Side-chain changes in a nanobody designed against YtrA

The target was YtrA, an HTH-type transcriptional repressor from Actinomycetota: MLFRVDPASPQPLGDQIAASVRRALAEGTVTPGERLPSARSLADSLGVNLHTVLRGYQRLREEGLIELRRGRGAVVVDDPGTRGRAALLLKVRELVERARELGLTEDEVVGLVREGLA

The starting nanobody (VHH) was: DVQLVESGGGLVHPGGSLRLSCAASGRTSSLKVMGWFRQAPGKDREFVAAIYLRVGKTYYADSVQGRFTISRDNDKNSVYLQMNSLKPEDTAVYYCAAFRYSILVISADAVDYWGRGTQVTVSS

The site comprised the target's N-terminal strand (M1 to F3), helical residues V21, A24, E27, L42 and D44 to L46, and loop residues R4, G28 to T31 and E34 to P37. All structures were modeled, so every binding effect reported here is a prediction rather than a measurement. Nanobody positions follow sequential numbering, not an antibody scheme. Each variant was built on and compared with the working design, the best so far. This was initially the starting nanobody, which had no reliably modeled pose.

S102H, in CDR3, ranked worse. Neither the serine nor the histidine version docked convincingly, so contacts could not explain the difference.

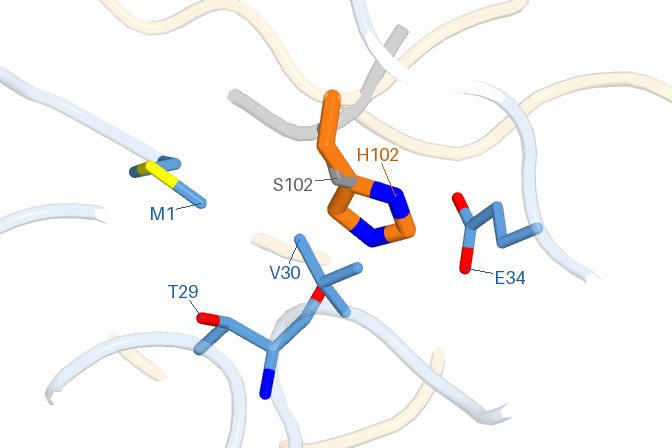
S102H near target M1, T29, V30 and E34, with the old side chain gray, the new one orange and target residues blue. Only one of the repeated predictions is pictured each time, with dashes for its possible hydrogen bonds; some don't hold up in repeat predictions, and the text doesn't count them.

K57P in CDR2, with Y101T and S102P in CDR3, came out behind in the prediction. The variant lost a positive charge and an aromatic ring and gained backbone-restricting prolines, but its pose remained uncertain and no single change could be blamed.

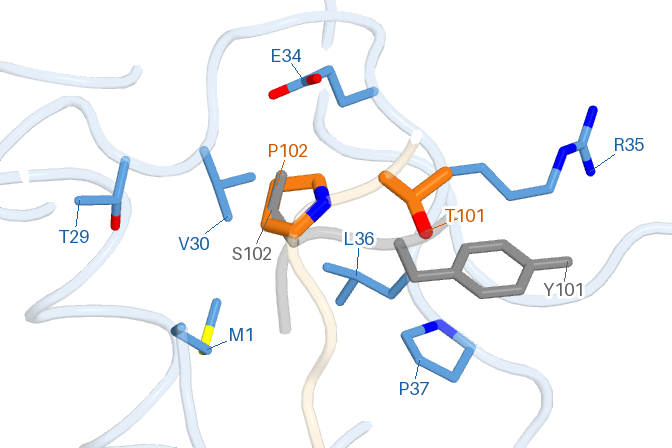
S102P and Y101T with target M1, T29, V30 and E34 to P37.

R54W in CDR2, combined with S102A and S107G in CDR3, was expected to reduce affinity. All three removed polar groups, and again no dependable interface emerged.

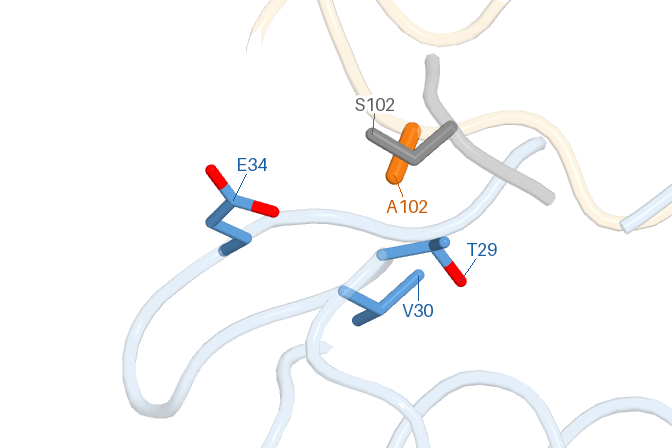
S102A beside target T29, V30 and E34.

The CDR3 changes Y101E, I103V and S107M together ranked worse. They exchanged a ring for an acid, shortened a hydrophobic side chain and replaced a hydroxyl with a thioether, leaving the placement unresolved.

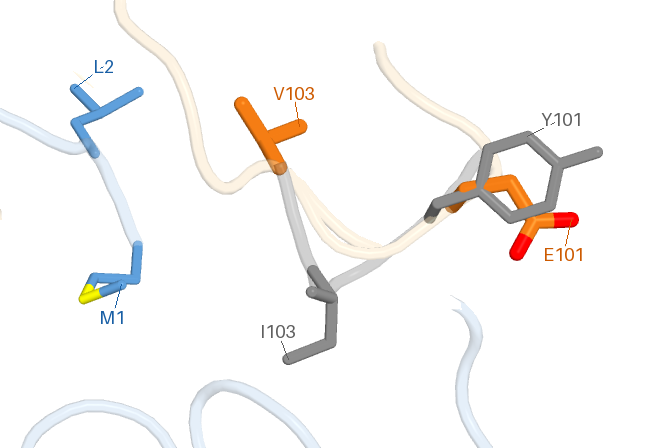
I103V and Y101E with target M1 and L2, the old binder laid onto the new pose.

S107T ranked about the same. Threonine kept the hydroxyl and added a methyl group, without settling the pose.

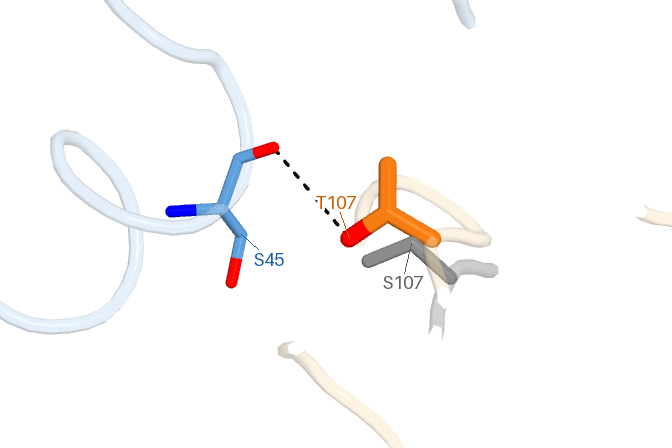
S107T beside target S45.

Y52F, in CDR2, came out level in the prediction. Removing the tyrosine hydroxyl yielded no credible pose, and the starting nanobody remained the working design.

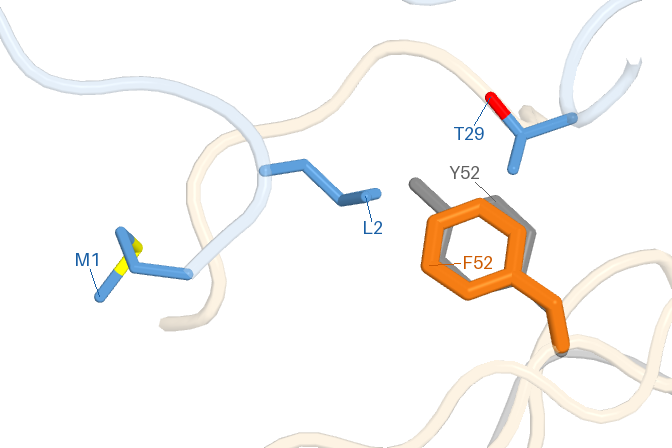
Y52F near target M1, L2 and T29.

Y52H ranked better and became the working design. The nanobody now docked with confidence, and H52 hydrogen-bonded to the backbone of target T29. Histidine probably placed a polar group at a suitable distance, whereas tyrosine's hydroxyl lies farther out and phenylalanine has none.

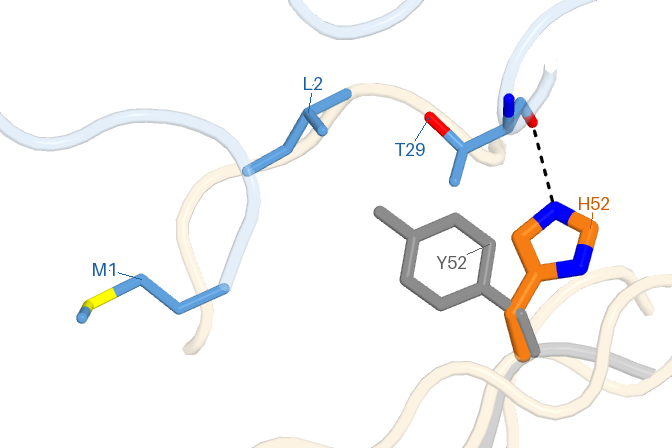
Y52H near target M1, L2 and T29.

S102R, I103Y and A110M, all in CDR3, came out far behind in the prediction. Binder S102 had hydrogen-bonded to target E34 and the T29 backbone while touching V30. Binder I103 had nestled among target F3, V21, A24, V30 and L36, and A110 had only grazed target S45. The variant no longer had a reliable pose. Crowding at 102 or 103 was a plausible cause, though the changes were not separated here.

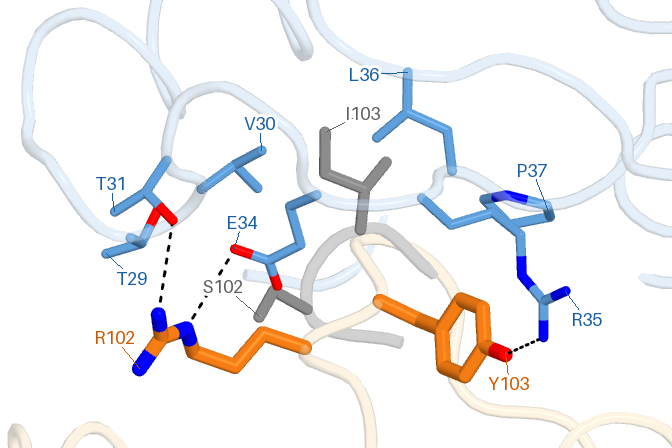
I103Y and S102R with target T29 to T31 and E34 to P37.

Y59M in CDR2, with I106V and D109R in CDR3, was expected to enhance affinity, and all three were carried forward. Binder Y59 had rested on target M1, whereas the flexible M59 lay against L2 and R4. I106 had barely reached target L2, while the shorter V106 packed against R4. D109 had skimmed target S45, and R109 hydrogen-bonded to the backbone of D44, also replacing a negative charge near that acidic residue. Elsewhere, binder R54 gained a hydrogen bond to the target's T29 backbone, and the S102 backbone lost its bond to target E34. Closer packing on the target's N-terminal segment and better charge matching may have helped, but no change could be credited individually.

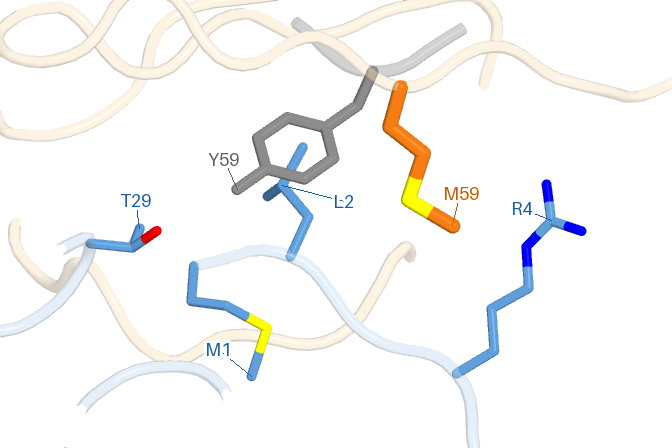
Y59M with target M1, L2, R4 and T29.

Y101N, S102D and V105L ranked far worse. In the working design, binder Y101 lay across target R35, L36 and P37, S102 hydrogen-bonded to E34 and paired backbones with M1, and V105 packed against F3, S45 and L46. No trustworthy pose survived. Losing the broad tyrosine ring and placing an acid beside E34 were both possible reasons.

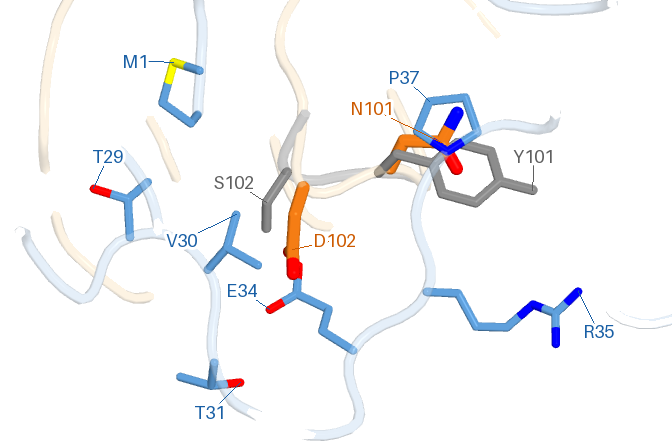
S102D and Y101N with target M1, T29 to T31, E34, R35 and P37, the variant laid onto the earlier design's pose.

S102H alone, now in this working design, was expected to reduce affinity sharply. The defined pose disappeared, along with serine's bonds to target M1 and E34. Histidine can also form hydrogen bonds, so its ring was probably too bulky or wrongly shaped for this spot.

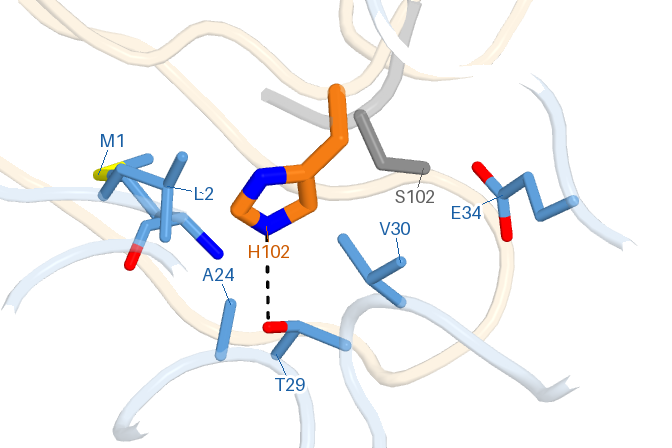
S102H with target M1, L2, A24, T29, V30 and E34.

S102M also fell far behind in the prediction, with no reliable docking. Methionine is flexible, but it is longer than serine and lacks a hydroxyl to offer target E34.

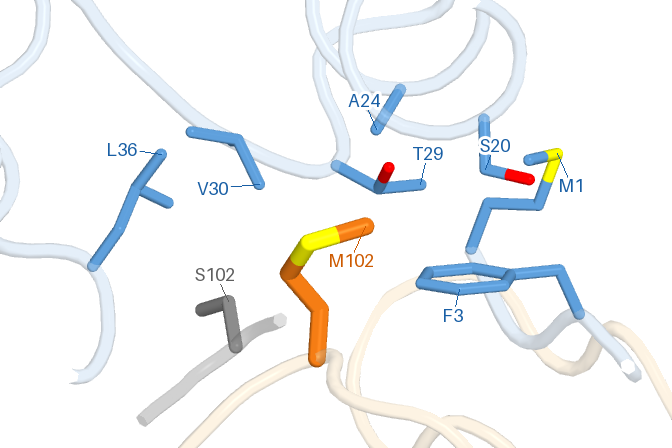
S102M with target M1, F3, S20, A24, T29, V30 and L36.

S102D by itself ranked far worse and left the pose uncertain. Although fairly small, aspartate replaced a hydrogen-bond donor with a carboxylate that would be expected to repel target E34. This change was thus enough to produce a large predicted loss without Y101N or V105L.

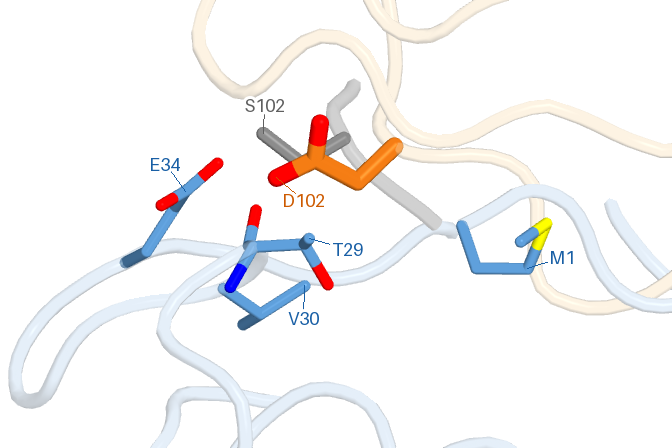
S102D with target M1, T29, V30 and E34.

K57T, Y101D and V105L together were expected to reduce affinity greatly. Binder K57 had formed a salt bridge with target E27, Y101 had covered R35 to P37, and V105 had touched F3, S45 and L46. The variant gave up the charge pair and the aromatic surface, and could not be placed confidently. V105L had appeared only in combinations, so its own effect remained unknown.

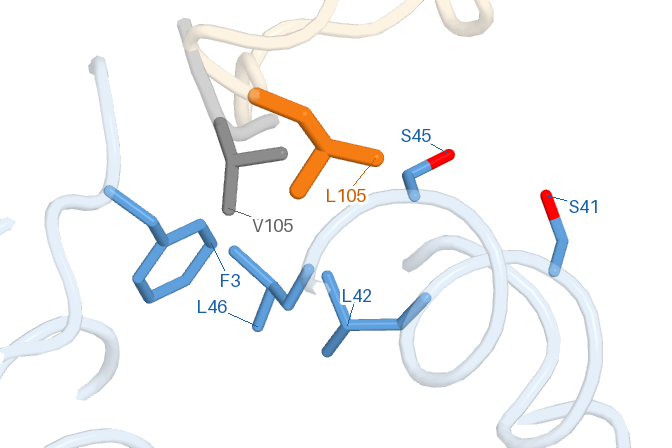
V105L with target F3, S41, L42, S45 and L46.

S102R alone came out far behind in the prediction and lacked a convincing pose. Arginine might in principle have paired with target E34, yet it could not stand in for serine. Together with the histidine, methionine and aspartate results, this suggested that the position needed a very small hydrogen-bond donor.

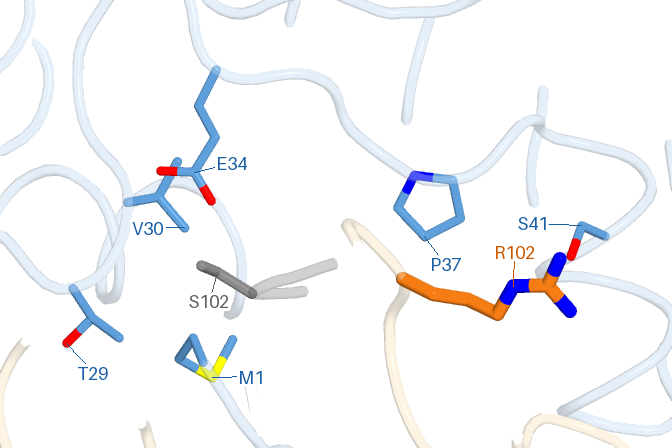
S102R with target M1, T29, V30, E34, P37 and S41, the variant laid onto the earlier design's pose.

S107L ranked about the same and was not retained. Serine had hydrogen-bonded to the backbone of target S45, which leucine only brushed. Binder R109 gained packing and a hydrogen bond to that same backbone, while I103 lost contact with target F3, so gains and losses may have canceled.

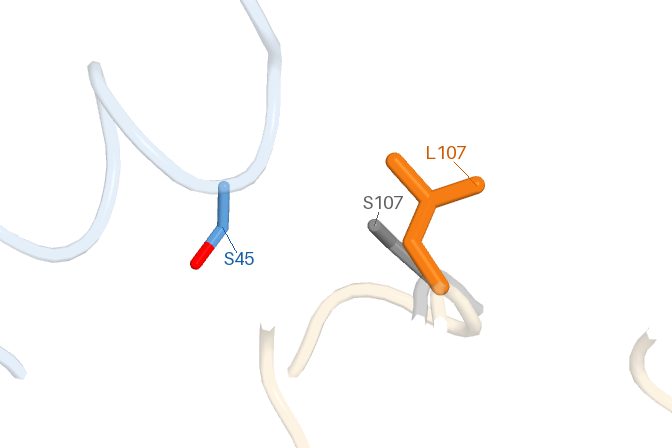
S107L beside target S45.

V105P came out ahead in the prediction and became the working design. Valine had packed against target F3, S45 and L46; proline kept S45 and L46 and exchanged F3 for L42. Binder K57, S102 and I103 gained packing on target T29, V30 and A24, respectively, while R54 lost its bond to T29 and I103 left L36. The compact ring probably fitted the helix surface well and may have stiffened CDR3 in a suitable shape.

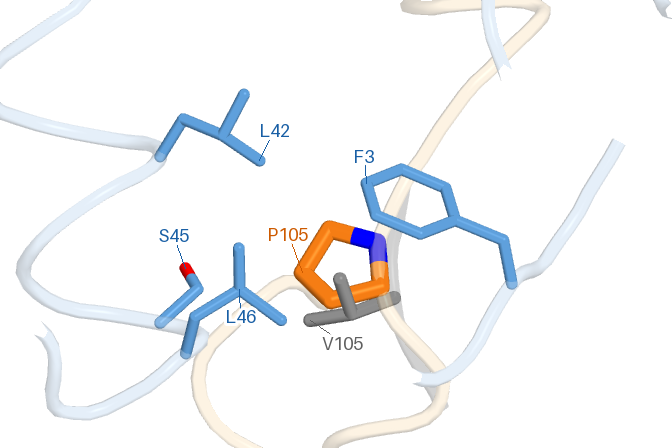
V105P with target F3, L42, S45 and L46.

A110S was expected to leave affinity essentially unchanged and was not kept. Both alanine and serine made only glancing contact with target S45, and the added hydroxyl found no partner on the target.

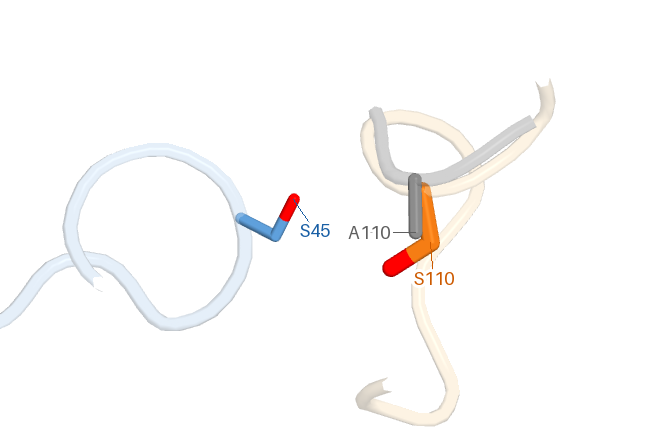
A110S beside target S45.

The best design overall carried Y52H, Y59M, V105P, I106V and D109R. It ranked far better than the start and had a confidently predicted interface.

Its sequence was: DVQLVESGGGLVHPGGSLRLSCAASGRTSSLKVMGWFRQAPGKDREFVAAIHLRVGKTMYADSVQGRFTISRDNDKNSVYLQMNSLKPEDTAVYYCAAFRYSILPVSARAVDYWGRGTQVTVSS

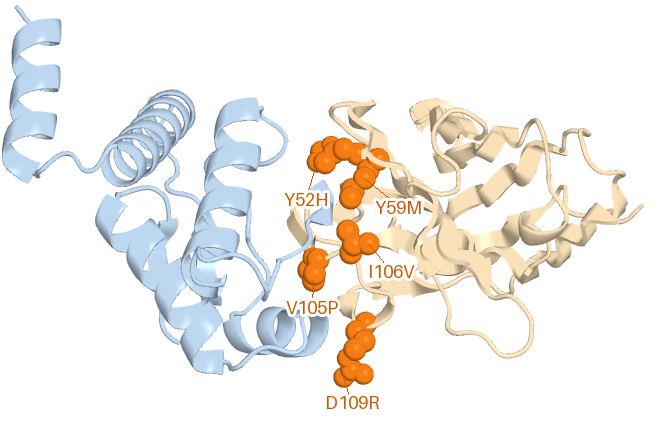
The whole final complex, with the target pale blue, the binder pale orange and side chains that differ from the start as orange spheres.

For this target, the predictions favored an interface centered on CDR3 residues 101 to 107. Binder S102, L104 and V106 paired backbones with target M1 and F3, while nonpolar F47, A50, M59, F99, L104 and V106 gathered around target L2. The preferred side chains were a small hydroxyl at 102 for target E34 and the T29 backbone, an aliphatic group at 103 for F3, V21, A24 and V30, and proline at 105 for L42, S45 and L46. Tyrosine at 101 covered target R35 to P37, although neither it nor I103 was tested alone.

In CDR2, the predictions favored histidine over tyrosine or phenylalanine at 52, bonding to the target's T29 backbone. Binder R54 bonded to the backbone of target G28, and K57 supplied a positive charge for E27. Positions 107 and 110 tolerated the single changes tried, and R109 was not among the final contacts. The clearest thing to avoid was a larger or acidic residue at 102. Combinations that removed Y101 or K57, or enlarged I103, were also disfavored.